Substitutions in a minibinder against Clostridium EndoA

The target is the endoribonuclease EndoA from an unclassified Clostridium.

Target sequence: MKKEKYEIGDIVFVSKYKYENGEDGNNHLFVIISNDNEYIPIEYFGMIVSSQIKKAKYKSNVKIIKNNENGLHQDSIVKCDYIYKFPSKNIVMKIGRVDIDDYLKFIEIYNKFLEKVNEKITEKINL

Starting binder: MKEEVEELVKRLFSLLKQALRRGNTEAQHAFRKFAREIEDAESAEEVERNVERTEKKLEKFAK

The predicted pose of the binder on its target:
Amino acid sequence: MKKEKYEIGDIVFVSKYKYENGEDGNNHLFVIISNDNEYIPIEYFGMIVSSQIKKAKYKSNVKIIKNNENGLHQDSIVKCDYIYKFPSKNIVMKIGRVDIDDYLKFIEIYNKFLEKVNEKITEKINL
Amino acid sequence: MKEEVEELVKRLFSLLKQALRRGNTEAQHAFRKFAREIEDAESAEEVERNVERTEKKLEKFAK
Repeated sequence: MKKEKYEIGDIVFVSKYKYENGEDGNNHLFVIISNDNEYIPIEYFGMIVSSQIKKAKYKSNVKIIKNNENGLHQDSIVKCDYIYKFPSKNIVMKIGRVDIDDYLKFIEIYNKFLEKVNEKITEKINL
Repeated sequence: MKEEVEELVKRLFSLLKQALRRGNTEAQHAFRKFAREIEDAESAEEVERNVERTEKKLEKFAK
């Protein structure tokens, strides 16, 4: 049994993970954005990749065009508003990798999503 | 008052980022619940209570 190491930007197929509400999810693509900082990571963190391309209109979703490097069979979106955690043992395979510019954009959008909440707080206290 | 709000917001952000660096992704659920509660808040007092409650939760995840 060999342990595999995945890298930031890898697009992986994950058999089991938890949705944000705690319910079980299965069989979905993720872009890896971080890990547990172990030499051989036991857990990875990622953002959902979805083929529901019409949802690219939402500002926290980023469209990615299929290409040979990312291995996508169709144009997709990355949902950048939530970071999921899943154990390495639940990663079935890597299908490709996004480039550094895409990775940086996903992180930027995540941070902007968080900052939007701060704007709402300011509005509610009438400052 | 603006300075107090800005400090409060920065603290919640800092705690969320710290929790994420520790791998406690459930902190995101607490933060998103807080965001929904703020949208429904009807007074500054209600906002303050929600902020204090959220701060306590995020501190647990950031440790």

All structures and binding effects described here are computed predictions, and none has been measured.

1. The first candidate changes the binder's M to Y at position 1, F to N at 13, F to L at 31 and E to D at 39. Predicted affinity falls relative to the parent, the best design so far, here the starting binder. Neither docks reliably, so contacts cannot explain the loss.

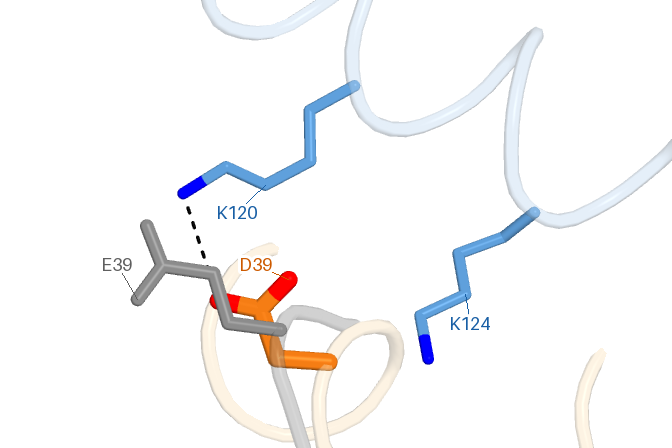
E to D at position 39 near target K120 and K124, with the old side chain gray, the new one orange and target residues blue. Throughout, dashed lines are the polar contacts of just the one model drawn; the text goes by what most predictions agree on, which may be fewer bonds.

2. This candidate takes F to L at position 13, L to F at 20, E to R at 26 and Q to N at 28. Computed binding goes down. The substitutions resize helix 1 hydrophobes and reverse a helix 2 charge, but the placement remains uncertain.

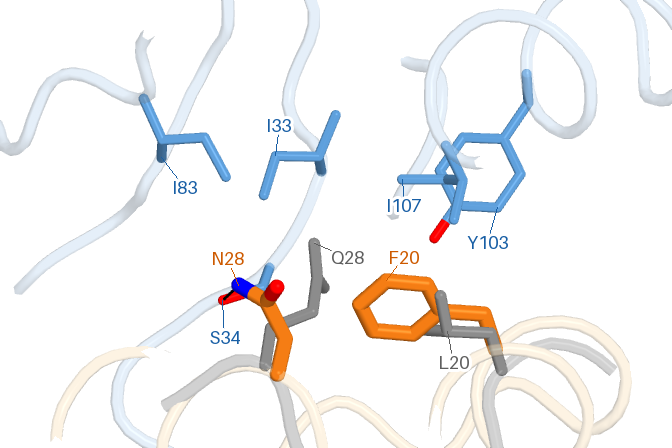
Q to N at 28 and L to F at 20 near target I33, S34 and I83, with the old binder overlaid on the new pose.

3. K to A at position 2, Q to M at 28 and F to L at 31 are together predicted to be deleterious. Helix 2 loses an amide and an aromatic ring, with no dependable interface emerging.

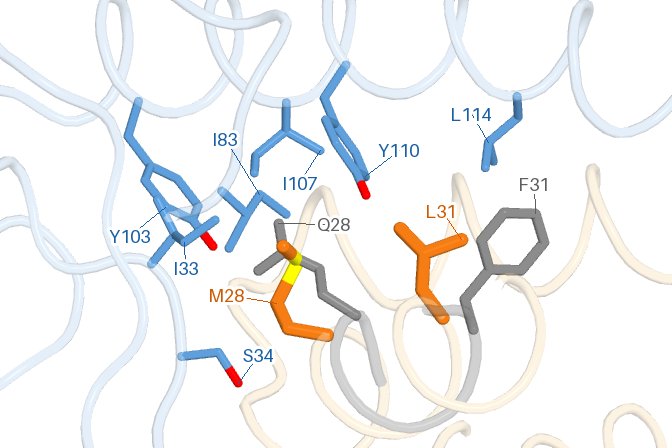
Q to M at 28 and F to L at 31 near target I83, Y110 and L114, with the old binder overlaid on the new pose.

4. With K to E at position 2, Q to L at 28, I to T at 38 and V to N at 47, predicted affinity decreases. The last two put polar groups where helices 2 and 3 were hydrophobic, though docking is too uncertain to assign blame.

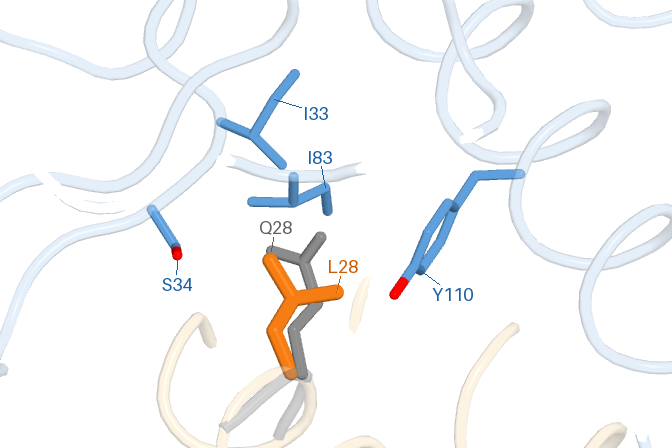
Q to L at 28 near target I83 and Y110, with the old binder overlaid on the new pose.

5. Q to L at position 28 is paired with F to Q at 34, and computed binding goes down. Moving the amide along helix 2 at the cost of a ring leaves the binding mode unresolved.

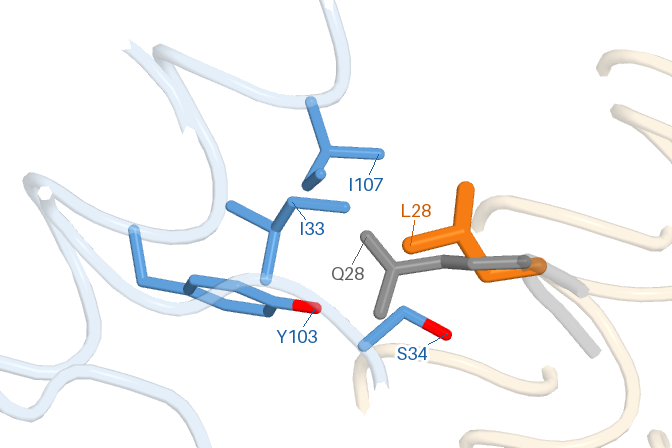
Q to L at 28 near target I33, S34 and Y103, with the old binder overlaid on the new pose.

6. F to V at position 34, I to T at 38 and E to Q at 39 are predicted to be roughly neutral. Helix 2 sheds bulk and a charge but still finds no definite site, and the parent is kept.

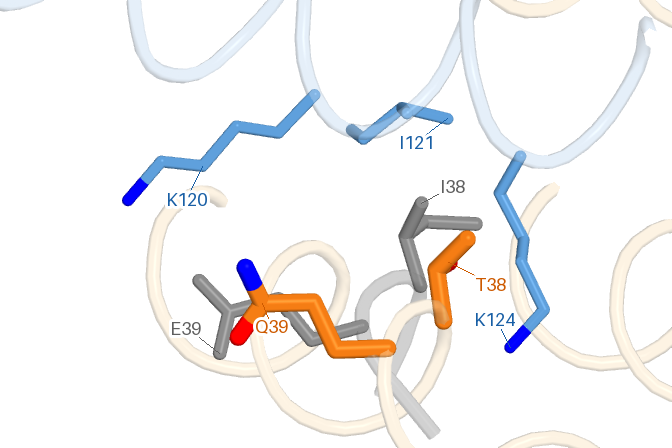
I to T at 38 and E to Q at 39 near target K120, I121 and K124.

7. The candidate carries M to F at position 1, L to I at 16 and Q to Y at 28. Predicted affinity falls. New rings at the N-terminus and on helix 2 yield no trustworthy contacts.

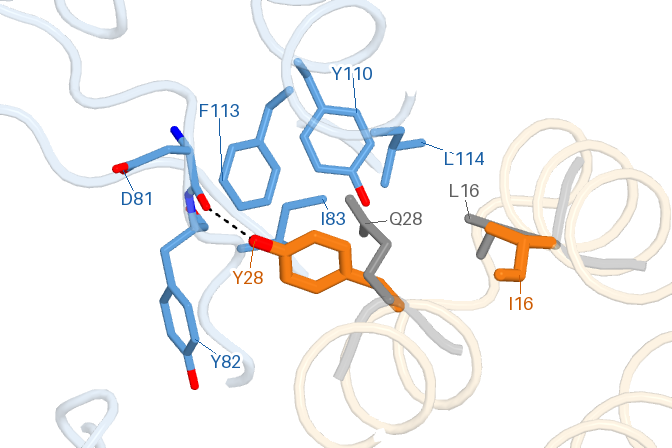
Q to Y at 28 and L to I at 16 near target Y82, I83 and Y110, with the old binder overlaid on the new pose.

8. For L to D at position 16, G to I at 23, T to L at 25 and E to W at 39, predicted affinity decreases. Aspartate may destabilize helix 1, but without a credible complex this is conjecture.

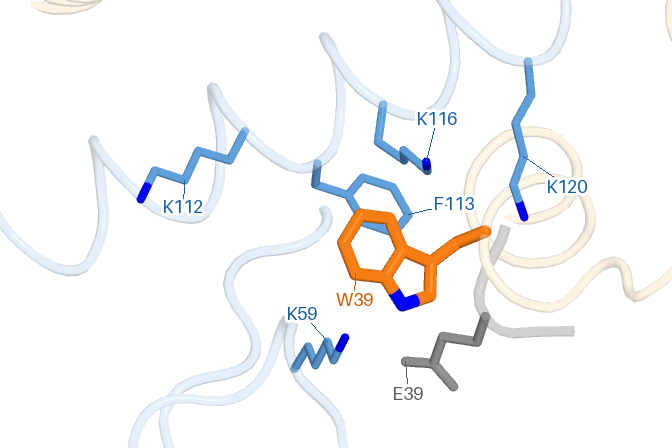
E to W at 39 near target F113, K116 and K120, with the old binder overlaid on the new pose.

9. G to N at position 23, T to V at 25 and K to E at 57 are predicted to be beneficial, and this candidate becomes the parent. A defined pose appears. Binder N23, in the loop after helix 1, rests against target F45, while binder V25 meets target F45 and K85. Replacing threonine's hydroxyl with a methyl plausibly suits that aromatic surface. Binder E57 on helix 3 makes no lasting contact.

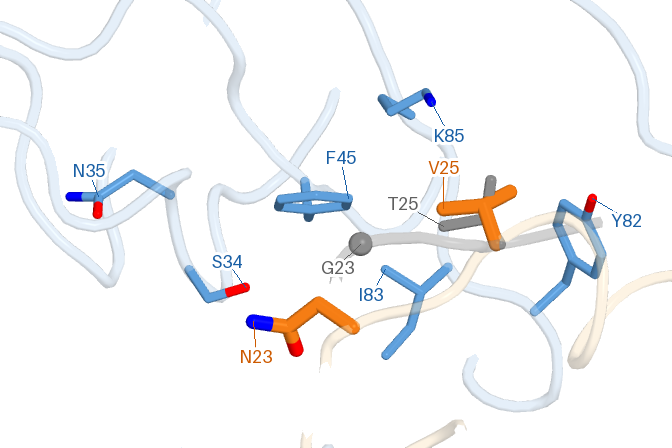
T to V at 25 and G to N at 23 near target S34, F45 and K85.

10. With L to Q at position 20 and F to W at 34, computed binding goes down sharply. In the parent, binder L20 grazes target Y110 and L114, and binder F34 lies against target V117 and I121. The candidate loses its defined pose. A polar amide may suit the first patch poorly, or tryptophan may crowd the second.

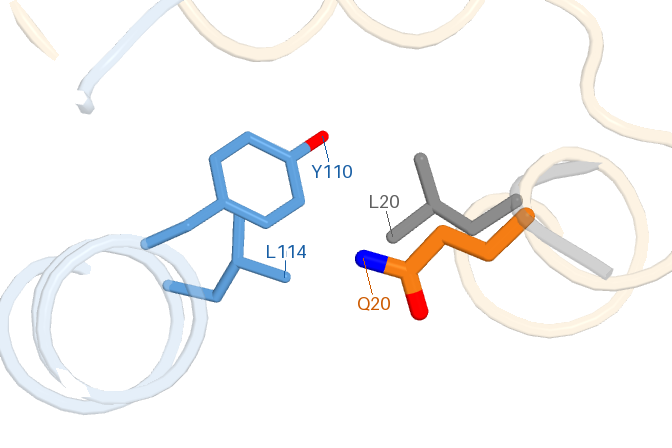
L to Q at 20 near target Y110 and L114, with the variant overlaid on the earlier pose.

11. E to L at position 6 and H to K at 29 make predicted affinity rise, and both are carried forward. Binder E6 had no stable partner, whereas leucine reaches target I125, a reasonable hydrophobic match. Binder H29 contacted target E20 and hydrogen-bonded to its backbone; lysine lies against target N21 instead. The pose shifts, bringing binder R21 to target N35, F45 and K85. Binder V25 leaves target K85 and binder Q28 leaves target I83 and Y110, so the gain may reflect the whole rearrangement.

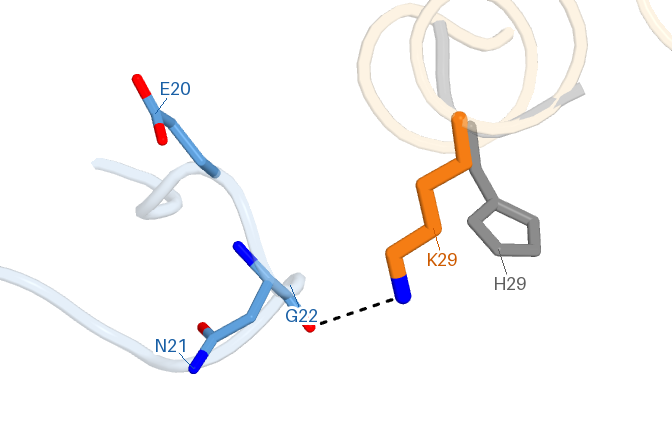
H to K at 29 near target E20 and N21, with the old binder overlaid on the new pose.

12. The substitutions are V to T at position 5, E to D at 26, R to L at 32 and A to L at 44. Predicted affinity increases greatly, making this the parent. Binder R32 hydrogen-bonded to the backbone of target D81; leucine instead nestles against target Y82, F113 and V117, which likely favor a nonpolar partner. Binder D26 forms a salt bridge with target K85 that glutamate lacked. Binder T5 stays on target I125, while position 44 loses that contact. As the pose shifts again, binder R21 gives up the contacts it had gained, and binder K2 and L6 reach target N126 and T122, respectively. No substitution can be credited alone.

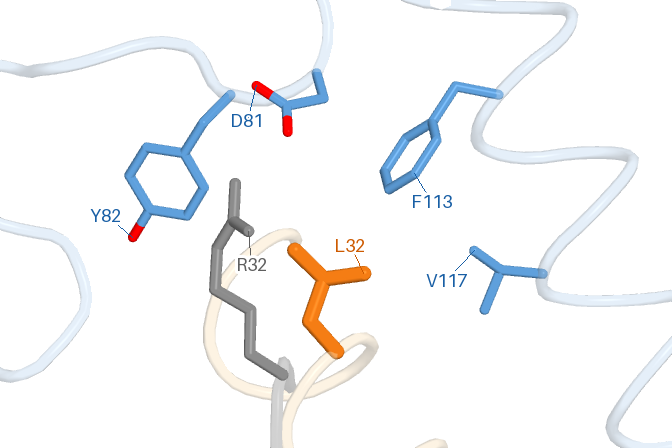
R to L at 32 near target D81, Y82, F113 and V117.

13. R to Q at position 11, A to G at 35 and E to D at 39 are predicted to be deleterious. Binder position 11 has no steady partner either way, and position 39 keeps its backbone hydrogen bond to target K124. Binder A35 sat against target I121, which glycine only brushes. Losing that methyl, along with helix stability, is a plausible cause.

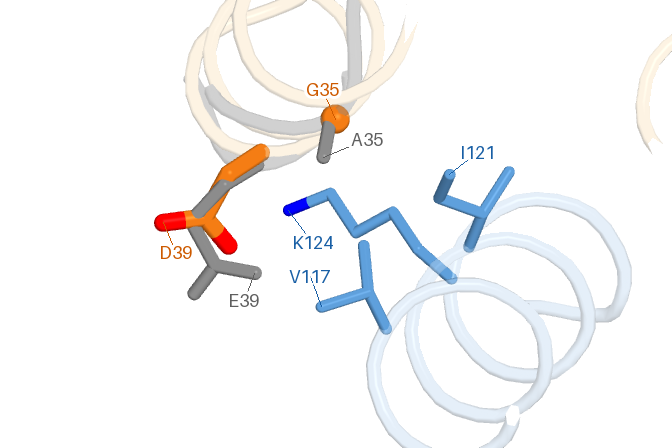
A to G at 35 and E to D at 39 near target V117, I121 and K124.

14. After V to L at position 9, L to I at 20 and A to E at 41, predicted affinity falls steeply. In the parent, binder V9 meets target I121, binder L20 meets target Y110, and binder loop residue A41 skims target K124. The candidate no longer docks reliably, suggesting that side-chain shape may matter as well as hydrophobicity.

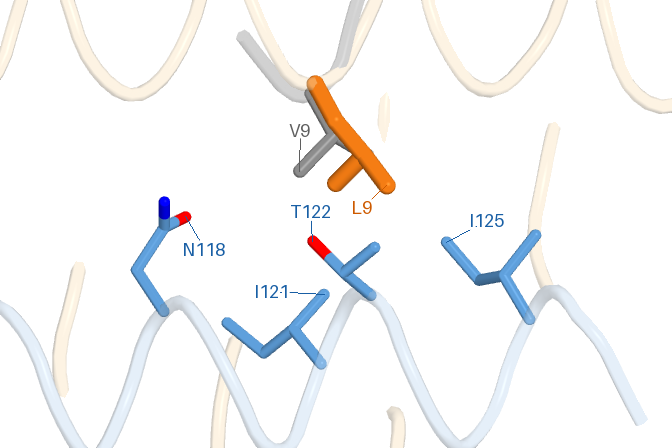
V to L at 9 near target I121, T122 and I125, with the variant overlaid on the earlier pose.

15. K to R at position 2 and V to M at 47 send computed binding far down. Binder K2 lay along target N126 and hydrogen-bonded to its backbone, while binder V47 touched target I125. Both replacements are bulkier and may fit poorly around the target's C-terminus, but the candidate's placement is too uncertain to tell.

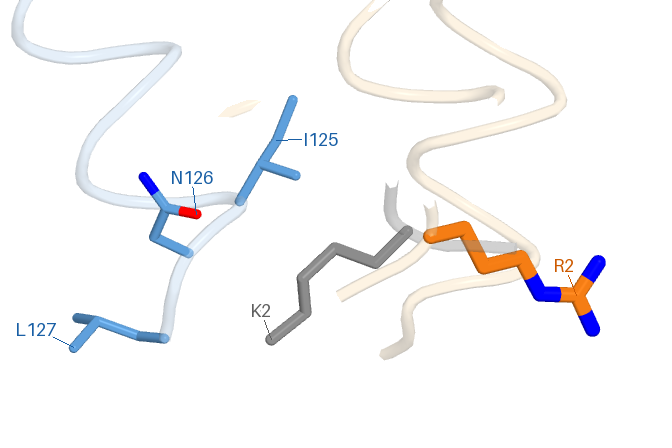
K to R at 2 near target I125, N126 and L127, with the variant overlaid on the earlier pose.

16. F to I at position 13, N to H at 23 and Q to E at 28 are predicted to be strongly deleterious. In the parent, binder F13 covers target L114, E115 and N118. Binder N23 hydrogen-bonds to target S34 and the N35 backbone. Binder Q28 sits by target Y82 and hydrogen-bonds to target Y110 and the I83 backbone. No dependable pose survives. Glutamate cannot donate hydrogen bonds as glutamine does, which may contribute alongside the lost ring and altered loop.

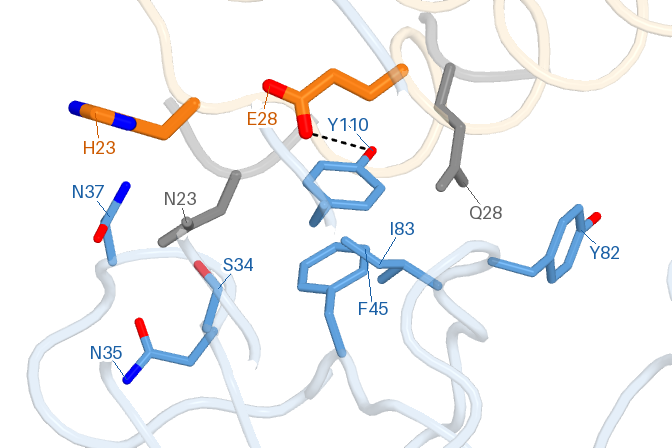
Q to E at 28 and N to H at 23 near target S34, N35, I83 and Y110.

17. With F to D at position 31, I to L at 38 and V to L at 47, predicted affinity decreases sharply. Binder F31 spanned target V117, N118 and I121, binder I38 met target I121 and K124, and binder V47 met target I125. The pose becomes indeterminate. Placing a carboxylate against this largely nonpolar helix face is the likeliest cost, though it is not isolated.

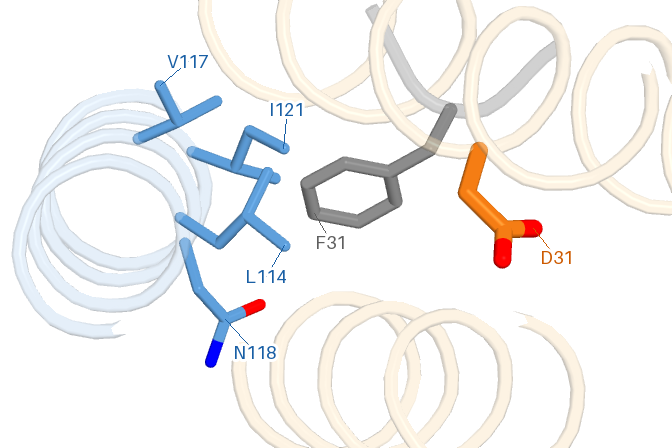
F to D at 31 near target V117, N118 and I121, with the variant overlaid on the earlier pose.

18. This candidate combines R to E at position 11, K to R at 17, K to H at 29 and L to R at 32. Computed binding goes down heavily. Binder positions 11 and 17 had no steady contacts, and K29 only skimmed target E20 and Y82. Losing binder L32 from target Y82, F113 and V117 may explain why docking becomes unreliable, although earlier parents docked with arginine there.

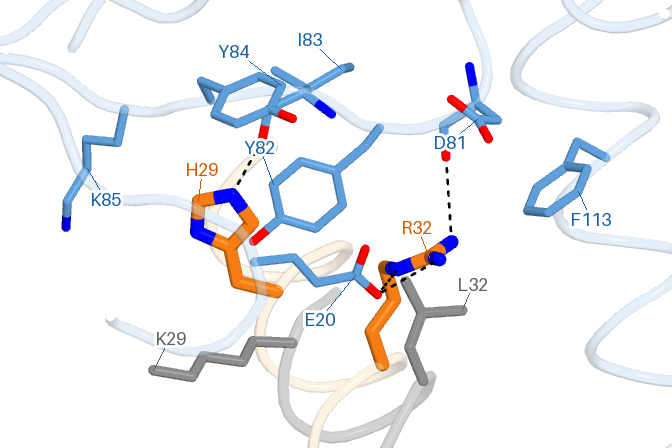
L to R at 32 and K to H at 29 near target E20, Y82 and F113.

19. N to Y at position 23, I to V at 38 and V to R at 47 bring a large fall in predicted affinity. Binder Y23 touches target I33, S34 and F45 but lacks asparagine's hydrogen bonds. Binder V38 retains target I121 and K124, while binder R47 only grazes target K124 and I125, where valine sat against I125. Binder L32 also loses target F113, and binder E39 its bond to target K124. Both ends of the interface appear to loosen.

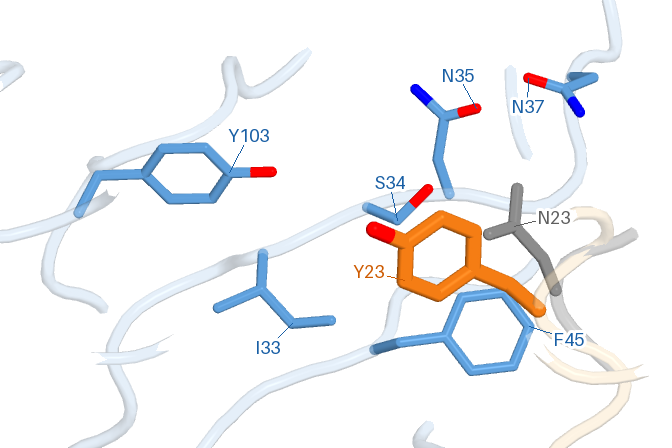
N to Y at 23 near target I33, S34, N35 and F45.

The best design is candidate 12, which includes the substitutions from candidates 9 and 11. It docks with confidence and is predicted to bind far better than the start.

Final binder: MKEETLELVKRLFSLLKQALRRNNVDAQKAFLKFAREIEDAESLEEVERNVERTEKELEKFAK

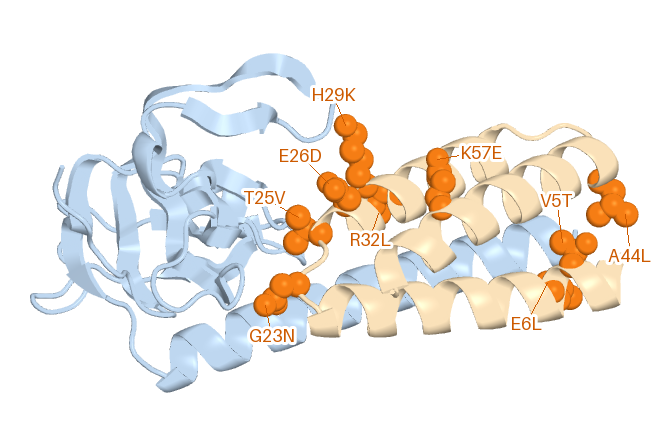
The final complex, with the target pale blue, the binder pale orange and side chains that differ from the start as orange spheres.

The predictions favor a largely hydrophobic face against the target's C-terminal helix, from Y110 to I125. On the binder, that means phenylalanines at 13, 31 and 34, leucines at 6, 20 and 32, and closely fitting V9, A35, I38 and V47. Target I121 and I125 anchor much of this packing.

Beside that face, the models favor polar partners: a small amide at binder 23 for target S34 and N35, glutamine at 28 for target I83 and Y110, and aspartate at 26 for target K85, with nonpolar binder V25 against target F45. Binder K2 bonds to target N126, and binder R36 pairs with target E20.

They disfavor charges at binder 31, 32 and 47, glycine at 35, rings at 23, and extra bulk at 9, 34 and 47. Every candidate changes several positions, so these preferences remain inferences from combined substitutions.